Nanobody substitutions against a HicB-like antitoxin domain protein

A phenylalanine just past the end of a helix offered a broad aromatic surface at one side of this binding site, with a group of glutamates at the other. The target was a HicB-like antitoxin domain-containing protein from unclassified Candidatus Bathyarchaeota, and the binder was a 115-residue nanobody. All structures and binding effects here were computed and would need confirming by experiment.

Target sequence: MGGVMVKVKGLKLTVVLREEEEGGYSAQCLELPGCISEGETREETLANIREAIEGYLEAFPEELDQLMRKKELVGDNCLRSYHPFLGVKSLRL

Starting nanobody: QVQLVESGGGLVQAGGSLRLSCAASGFTSRGNPIYWYRQAPGKEREWVAAIITAINKKEYADSVKGRFTISRDNAKNTVYLQMNSLKPEDTAVYYCYVFLRKKYWGQGTQVTVSA

Numbering ran sequentially along each chain, without an antibody scheme. Initially, the binder's CDR1 loop lay against target Ile36, Tyr56 and Ala59, CDR2 gathered around target Phe60, and CDR3 met target Glu38, Glu40 and the helix carrying Asn48. Each variant was made from the incumbent, the best design so far.

Once Leu100Ala was in the sequence, predicted affinity was lower. In CDR3, Leu100 had rested against target Ile36 and Glu38 and formed a backbone-to-backbone hydrogen bond with the latter. The variant could not be placed reliably, but the leucine's bulk may have helped hold that pairing together.

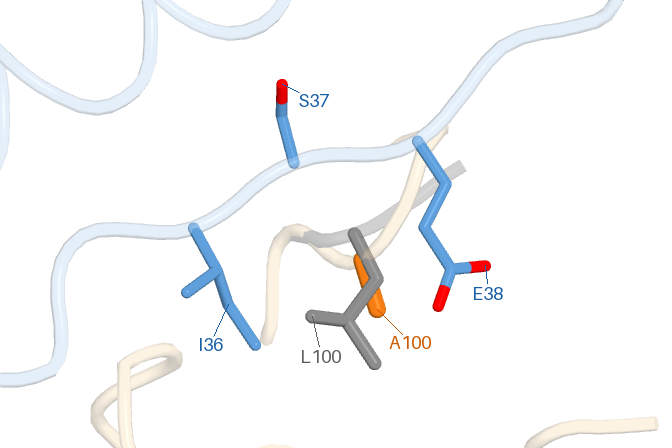
Leu100Ala, laid onto the incumbent's pose, with the old side chain gray, the new one orange, and target Ile36, Ser37 and Glu38 blue. Each close-up shows one of several predicted models, with close polar atoms joined by dashes; only those that persist from model to model count as bonds in the text.

Versus the incumbent, Phe99Asn was predicted to be the weaker binder. This CDR3 ring had covered Asn48, Glu51 and Ala52 on the target helix. No dependable binding geometry emerged for asparagine, whose small polar amide probably could not cover the same surface.

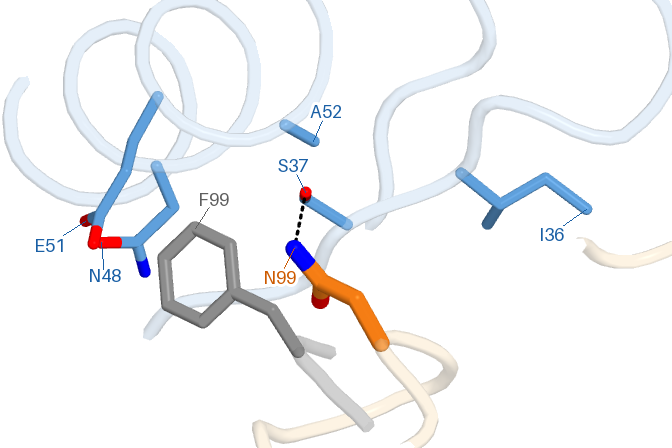
Phe99Asn beside target Ile36, Ser37, Asn48, Glu51 and Ala52.

The computed comparison of Thr28Arg, Ser29His, Ile52Val and Ala54Val together against the incumbent came out better, and all four were kept. Two CDR1 positions gained steady partners: Arg28 formed a salt bridge with target Glu20, and His29 lay against target Ile36, although binder Arg30 lost its salt bridge to target Glu38. In CDR2, Val52 retained contact with target Tyr56 and Phe60, while Val54, like the alanine, only grazed target Pro33 and Gly34. The new CDR1 contacts offered a plausible explanation, but no substitution was tested alone.

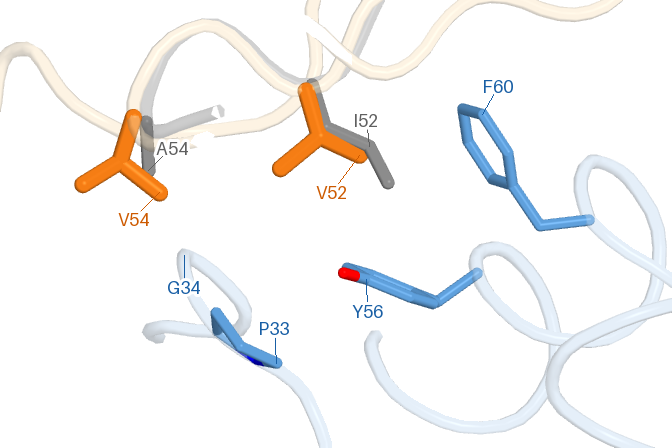
Ile52Val and Ala54Val with target Pro33, Gly34, Tyr56 and Phe60.

Following Gly31Asn, the nanobody was expected to bind more weakly. The CDR1 glycine had only brushed target Gly34. Asparagine reached target Ile36, but the backbone of binder Arg101 lost its hydrogen bond to target Asn48. The added contact may have come at the expense of CDR3's fit, and glycine stayed.

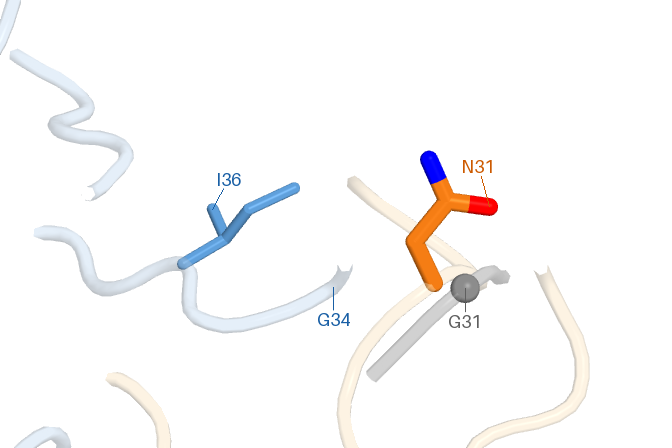
Gly31Asn near target Gly34 and Ile36.

With Arg30Pro in place, predicted affinity was higher, and this variant became the incumbent. Neither residue at this CDR1 position held a steady target contact, the arginine having already lost its salt bridge. Neighbouring His29 gained contact with target Ser26. Proline restricts the backbone, so it may have favored a useful loop shape.

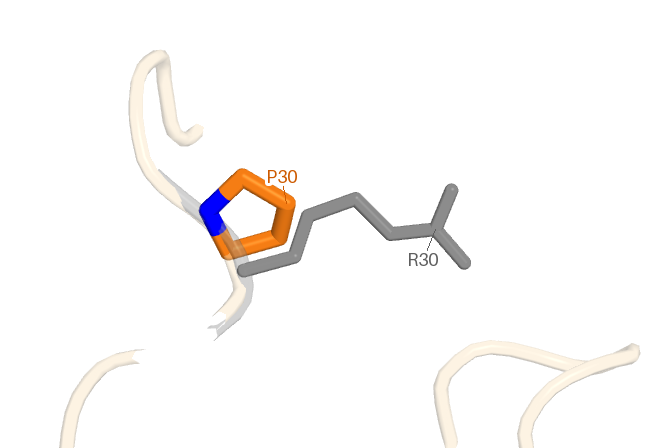
Arg30Pro, with no target residue near enough to be drawn.

Against the incumbent, Tyr35Trp was modelled as a far weaker binder. Tyr35, at the end of CDR1, had sat against target Ala59, and the variant had no trustworthy placement. Tryptophan preserved aromatic character, but its larger ring system may have fitted this spot poorly.

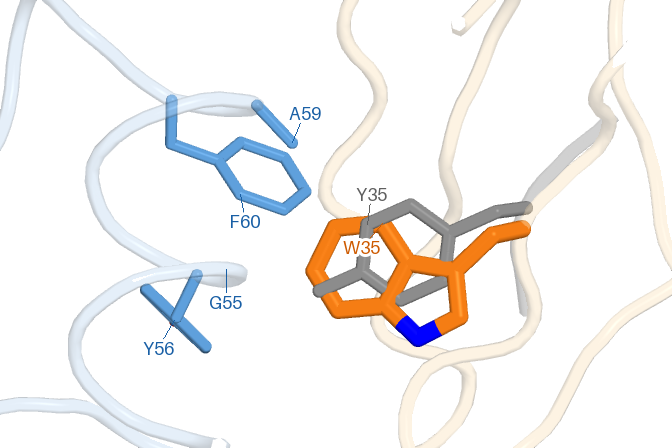
Tyr35Trp with target Gly55, Tyr56, Ala59 and Phe60.

For Ile51Met, the prediction was worse than for the incumbent. Both side chains at this CDR2 position had only marginal contact with target Phe60, and binder Leu100 gained packing against target Glu38. The contacts did not explain the decline.

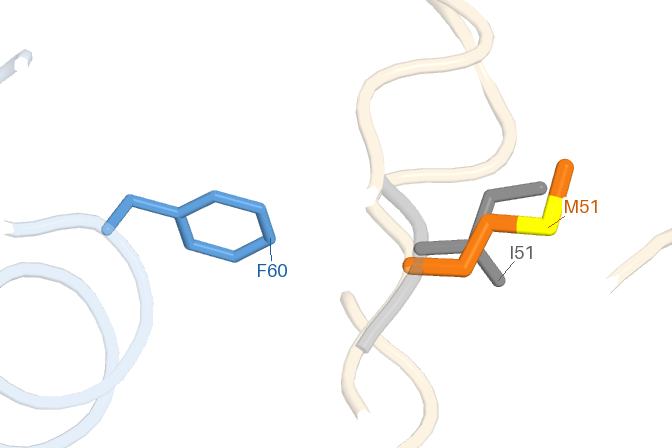
Ile51Met near target Phe60.

After Ile51Lys, the nanobody was predicted to bind more weakly. Lysine also scarcely reached target Phe60, while binder Asn32 gained a hydrogen bond to the backbone of target Ile36. The cost may have arisen within the nanobody, where isoleucine could have been supporting CDR2.

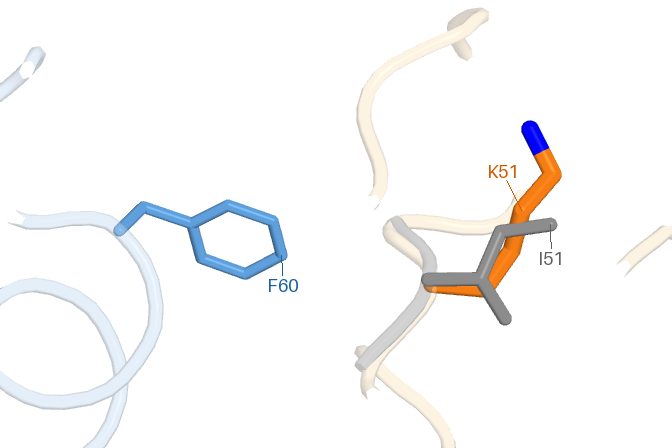
Ile51Lys near target Phe60.

Once Glu59Phe was introduced, computed affinity was far lower. The binder's CDR2 glutamate had lain along target Ala59 and Phe60. Those nonpolar partners might have seemed suited to a ring, yet the variant could not be positioned with confidence. Phenylalanine was perhaps too bulky or rigid there.

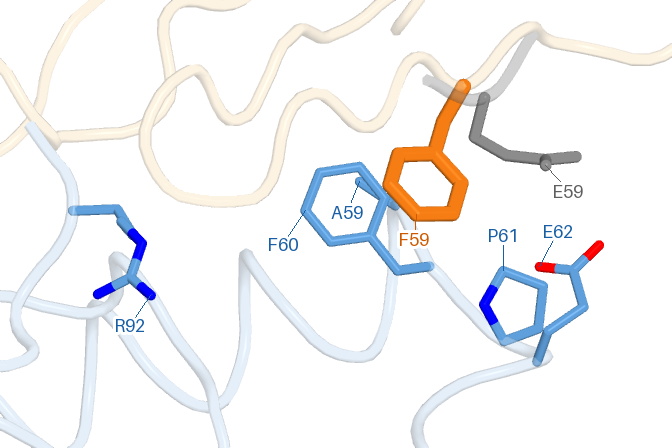
Glu59Phe with target Ala59, Phe60, Pro61, Glu62 and Arg92.

Compared with the incumbent, Ile51Phe was expected to be the weaker binder. The ring remained at the fringe of target Phe60, leaving no contact change to account for the result. With flexible, charged and aromatic replacements all falling short, isoleucine's branched shape seemed to suit the nanobody's own structure.

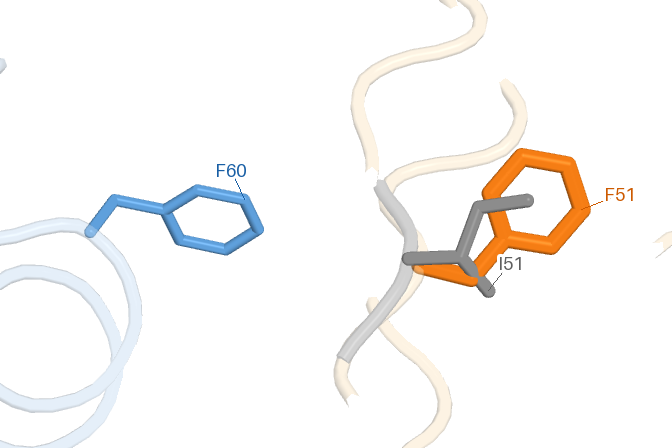
Ile51Phe near target Phe60.

Arg101Thr, set against the incumbent, gave a far worse prediction. This CDR3 arginine had rested on target Glu38 and Glu40, formed a salt bridge with Glu40, and hydrogen-bonded through its backbone to target Asn48. The variant yielded no reliable complex. Short, neutral threonine presumably lacked the reach and charge for this acidic patch.

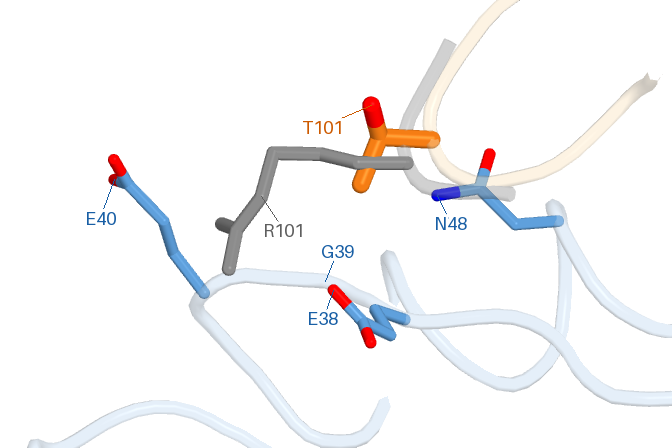
Arg101Thr with target Glu38, Gly39, Glu40 and Asn48.

Following Arg101His, modelled binding was much weaker. Histidine still touched target Glu38, but the salt bridge to target Glu40 and the hydrogen bond to target Asn48 were gone. Binder Leu100 also left target Ile36, although binder Asn32 gained a hydrogen bond to that residue's backbone. Being shorter and mostly uncharged at neutral pH, histidine was apparently a poor substitute.

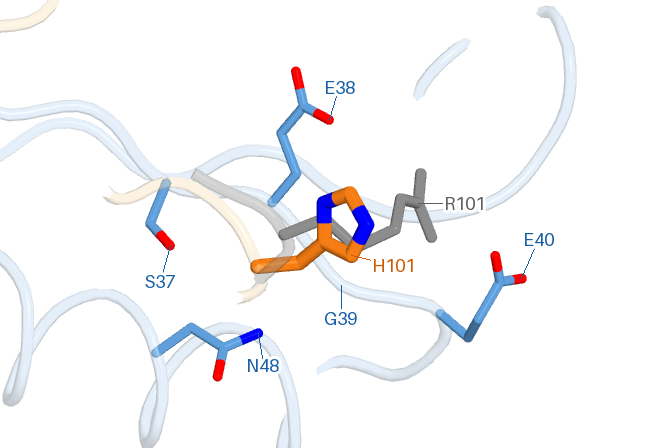
Arg101His with target Ser37, Glu38, Gly39, Glu40 and Asn48.

With Asn32Gln in the sequence, predicted affinity rose, and the substitution was carried forward. The CDR1 asparagine had only skimmed target Gly34, whereas glutamine settled against target Ile36. Its extra methylene probably supplied the reach, outweighing the loss of contact between binder His29 and target Ser26.

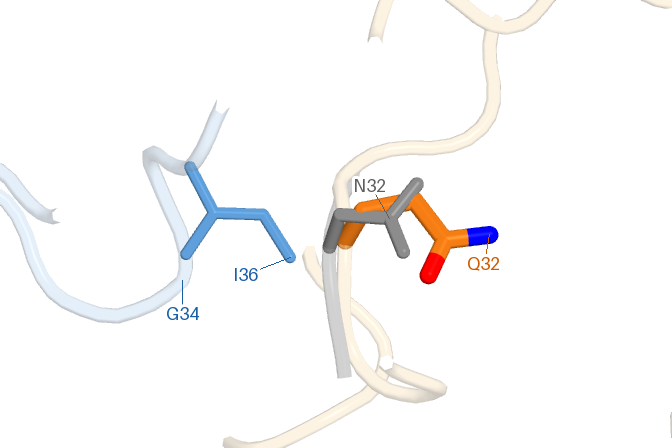
Asn32Gln beside target Gly34 and Ile36.

Versus the new incumbent, Arg101Tyr was computed to be a far weaker binder. Tyrosine kept the backbone hydrogen bond to target Asn48 but lost arginine's packing on target Glu38 and Gly39 and its salt bridge with Glu40. Binder Phe99 and Leu100 parted from target Asn48 and Ile36, respectively. New contacts from binder His29 to target Ser26, and from binder Tyr35 and Phe99 to target Gly55, did not compensate. Together, the replacements at 101 suggested a need for a long, positively charged side chain.

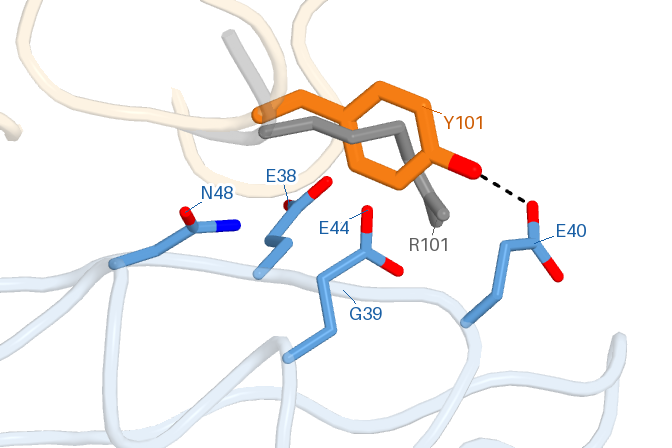
Arg101Tyr with target Glu38, Gly39, Glu40, Glu44 and Asn48.

For Tyr35Asp, Lys58Arg, Glu59Met and Leu100Gly combined, the prediction was far worse than for the incumbent. Binder Asp35 had no steady partner, while Arg58 still hardly reached target Phe60 and Met59 stayed against target Ala59 and Phe60. Gly100 gave up leucine's contacts with target Ile36 and Glu38, its backbone bonding to target Glu51 instead.

CDR1 changed too. Binder Arg28 exchanged its salt bridge, by then with target Glu22, for bonds to target Glu38 and Gly39, and binder His29 and Pro33 came away from target Ile36 and Tyr56. This suggested a shifted binding arrangement that could not be assigned to any one substitution.

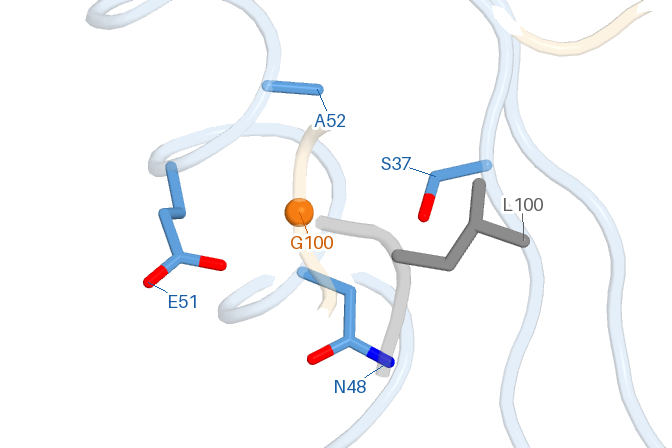
Leu100Gly, with the incumbent laid onto the variant's pose, near target Ser37, Asn48, Glu51 and Ala52.

Following Tyr35His, Phe99Met, Leu100Phe and Arg101Gln, the nanobody was expected to bind far more weakly. The original residues had engaged target Ala59, the helix around Asn48 and the stretch from Ile36 to Glu40. No credible placement was found, so the individual effects remained unknown, though losing the arginine's charge plausibly contributed.

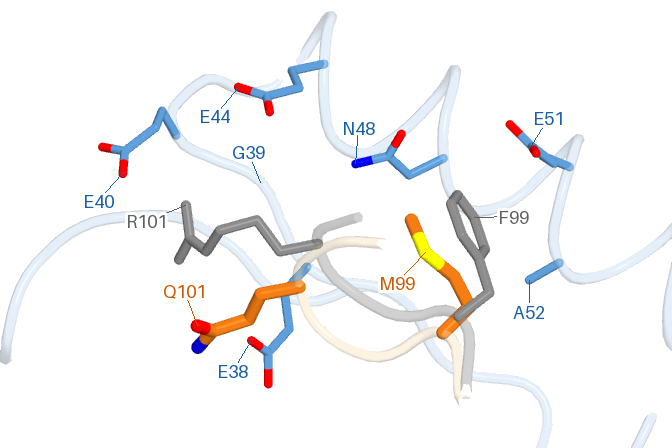
Arg101Gln and Phe99Met, laid onto the incumbent's pose, with target Glu38, Gly39, Glu40, Glu44, Asn48, Glu51 and Ala52.

Once Pro33Val was in the binder's CDR1, predicted affinity was higher, and the substitution was kept. Valine preserved proline's contact with target Tyr56, while binder Leu100 gained packing on target Glu38. A compact nonpolar side chain on a freer backbone may have let the loops settle more favorably.

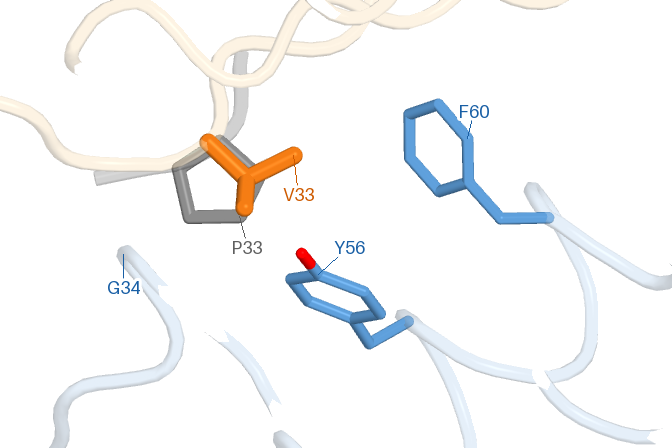
Pro33Val with target Gly34, Tyr56 and Phe60.

That variant was the best overall, carrying Thr28Arg, Ser29His, Arg30Pro, Asn32Gln, Pro33Val, Ile52Val and Ala54Val. It was predicted to bind far better than the starting nanobody, and its interface was modelled with confidence.

Final nanobody: QVQLVESGGGLVQAGGSLRLSCAASGFRHPGQVIYWYRQAPGKEREWVAAIVTVINKKEYADSVKGRFTISRDNAKNTVYLQMNSLKPEDTAVYYCYVFLRKKYWGQGTQVTVSA

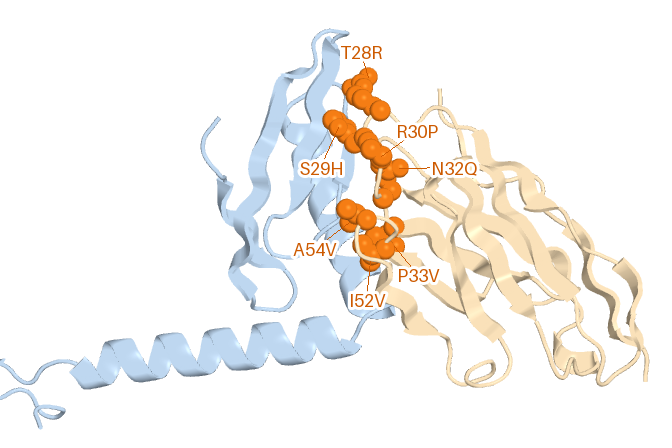
The final complex, with the target pale blue, the binder pale orange, and side chains that differ from the start shown as orange spheres.

The predictions favored a binder that kept its CDR3: aromatic Phe99 on the target helix, aliphatic Leu100 on target Ile36 with its backbone paired to Glu38, and long, cationic Arg101 at target Glu40. Around target Tyr56, Ala59 and Phe60, they favored binder Tyr35 and Glu59, with compact nonpolar residues at 33 and 52. Binder Lys57 and Lys103 formed salt bridges with target Glu63 and Glu51, but were never varied.

The room for predicted improvement lay mainly in CDR1, with proline at 30, glutamine at 32 and valine at 33, although the first two had no steady target contact in the final model. Binder Arg28 and His29 ended up engaging target Glu20, but were introduced only as part of a group. The predictions argued against removing the charge at binder position 101, shrinking 99 or 100, putting bulkier rings at 35 or 59, and replacing Gly31 or Ile51 merely because they made little contact with the target.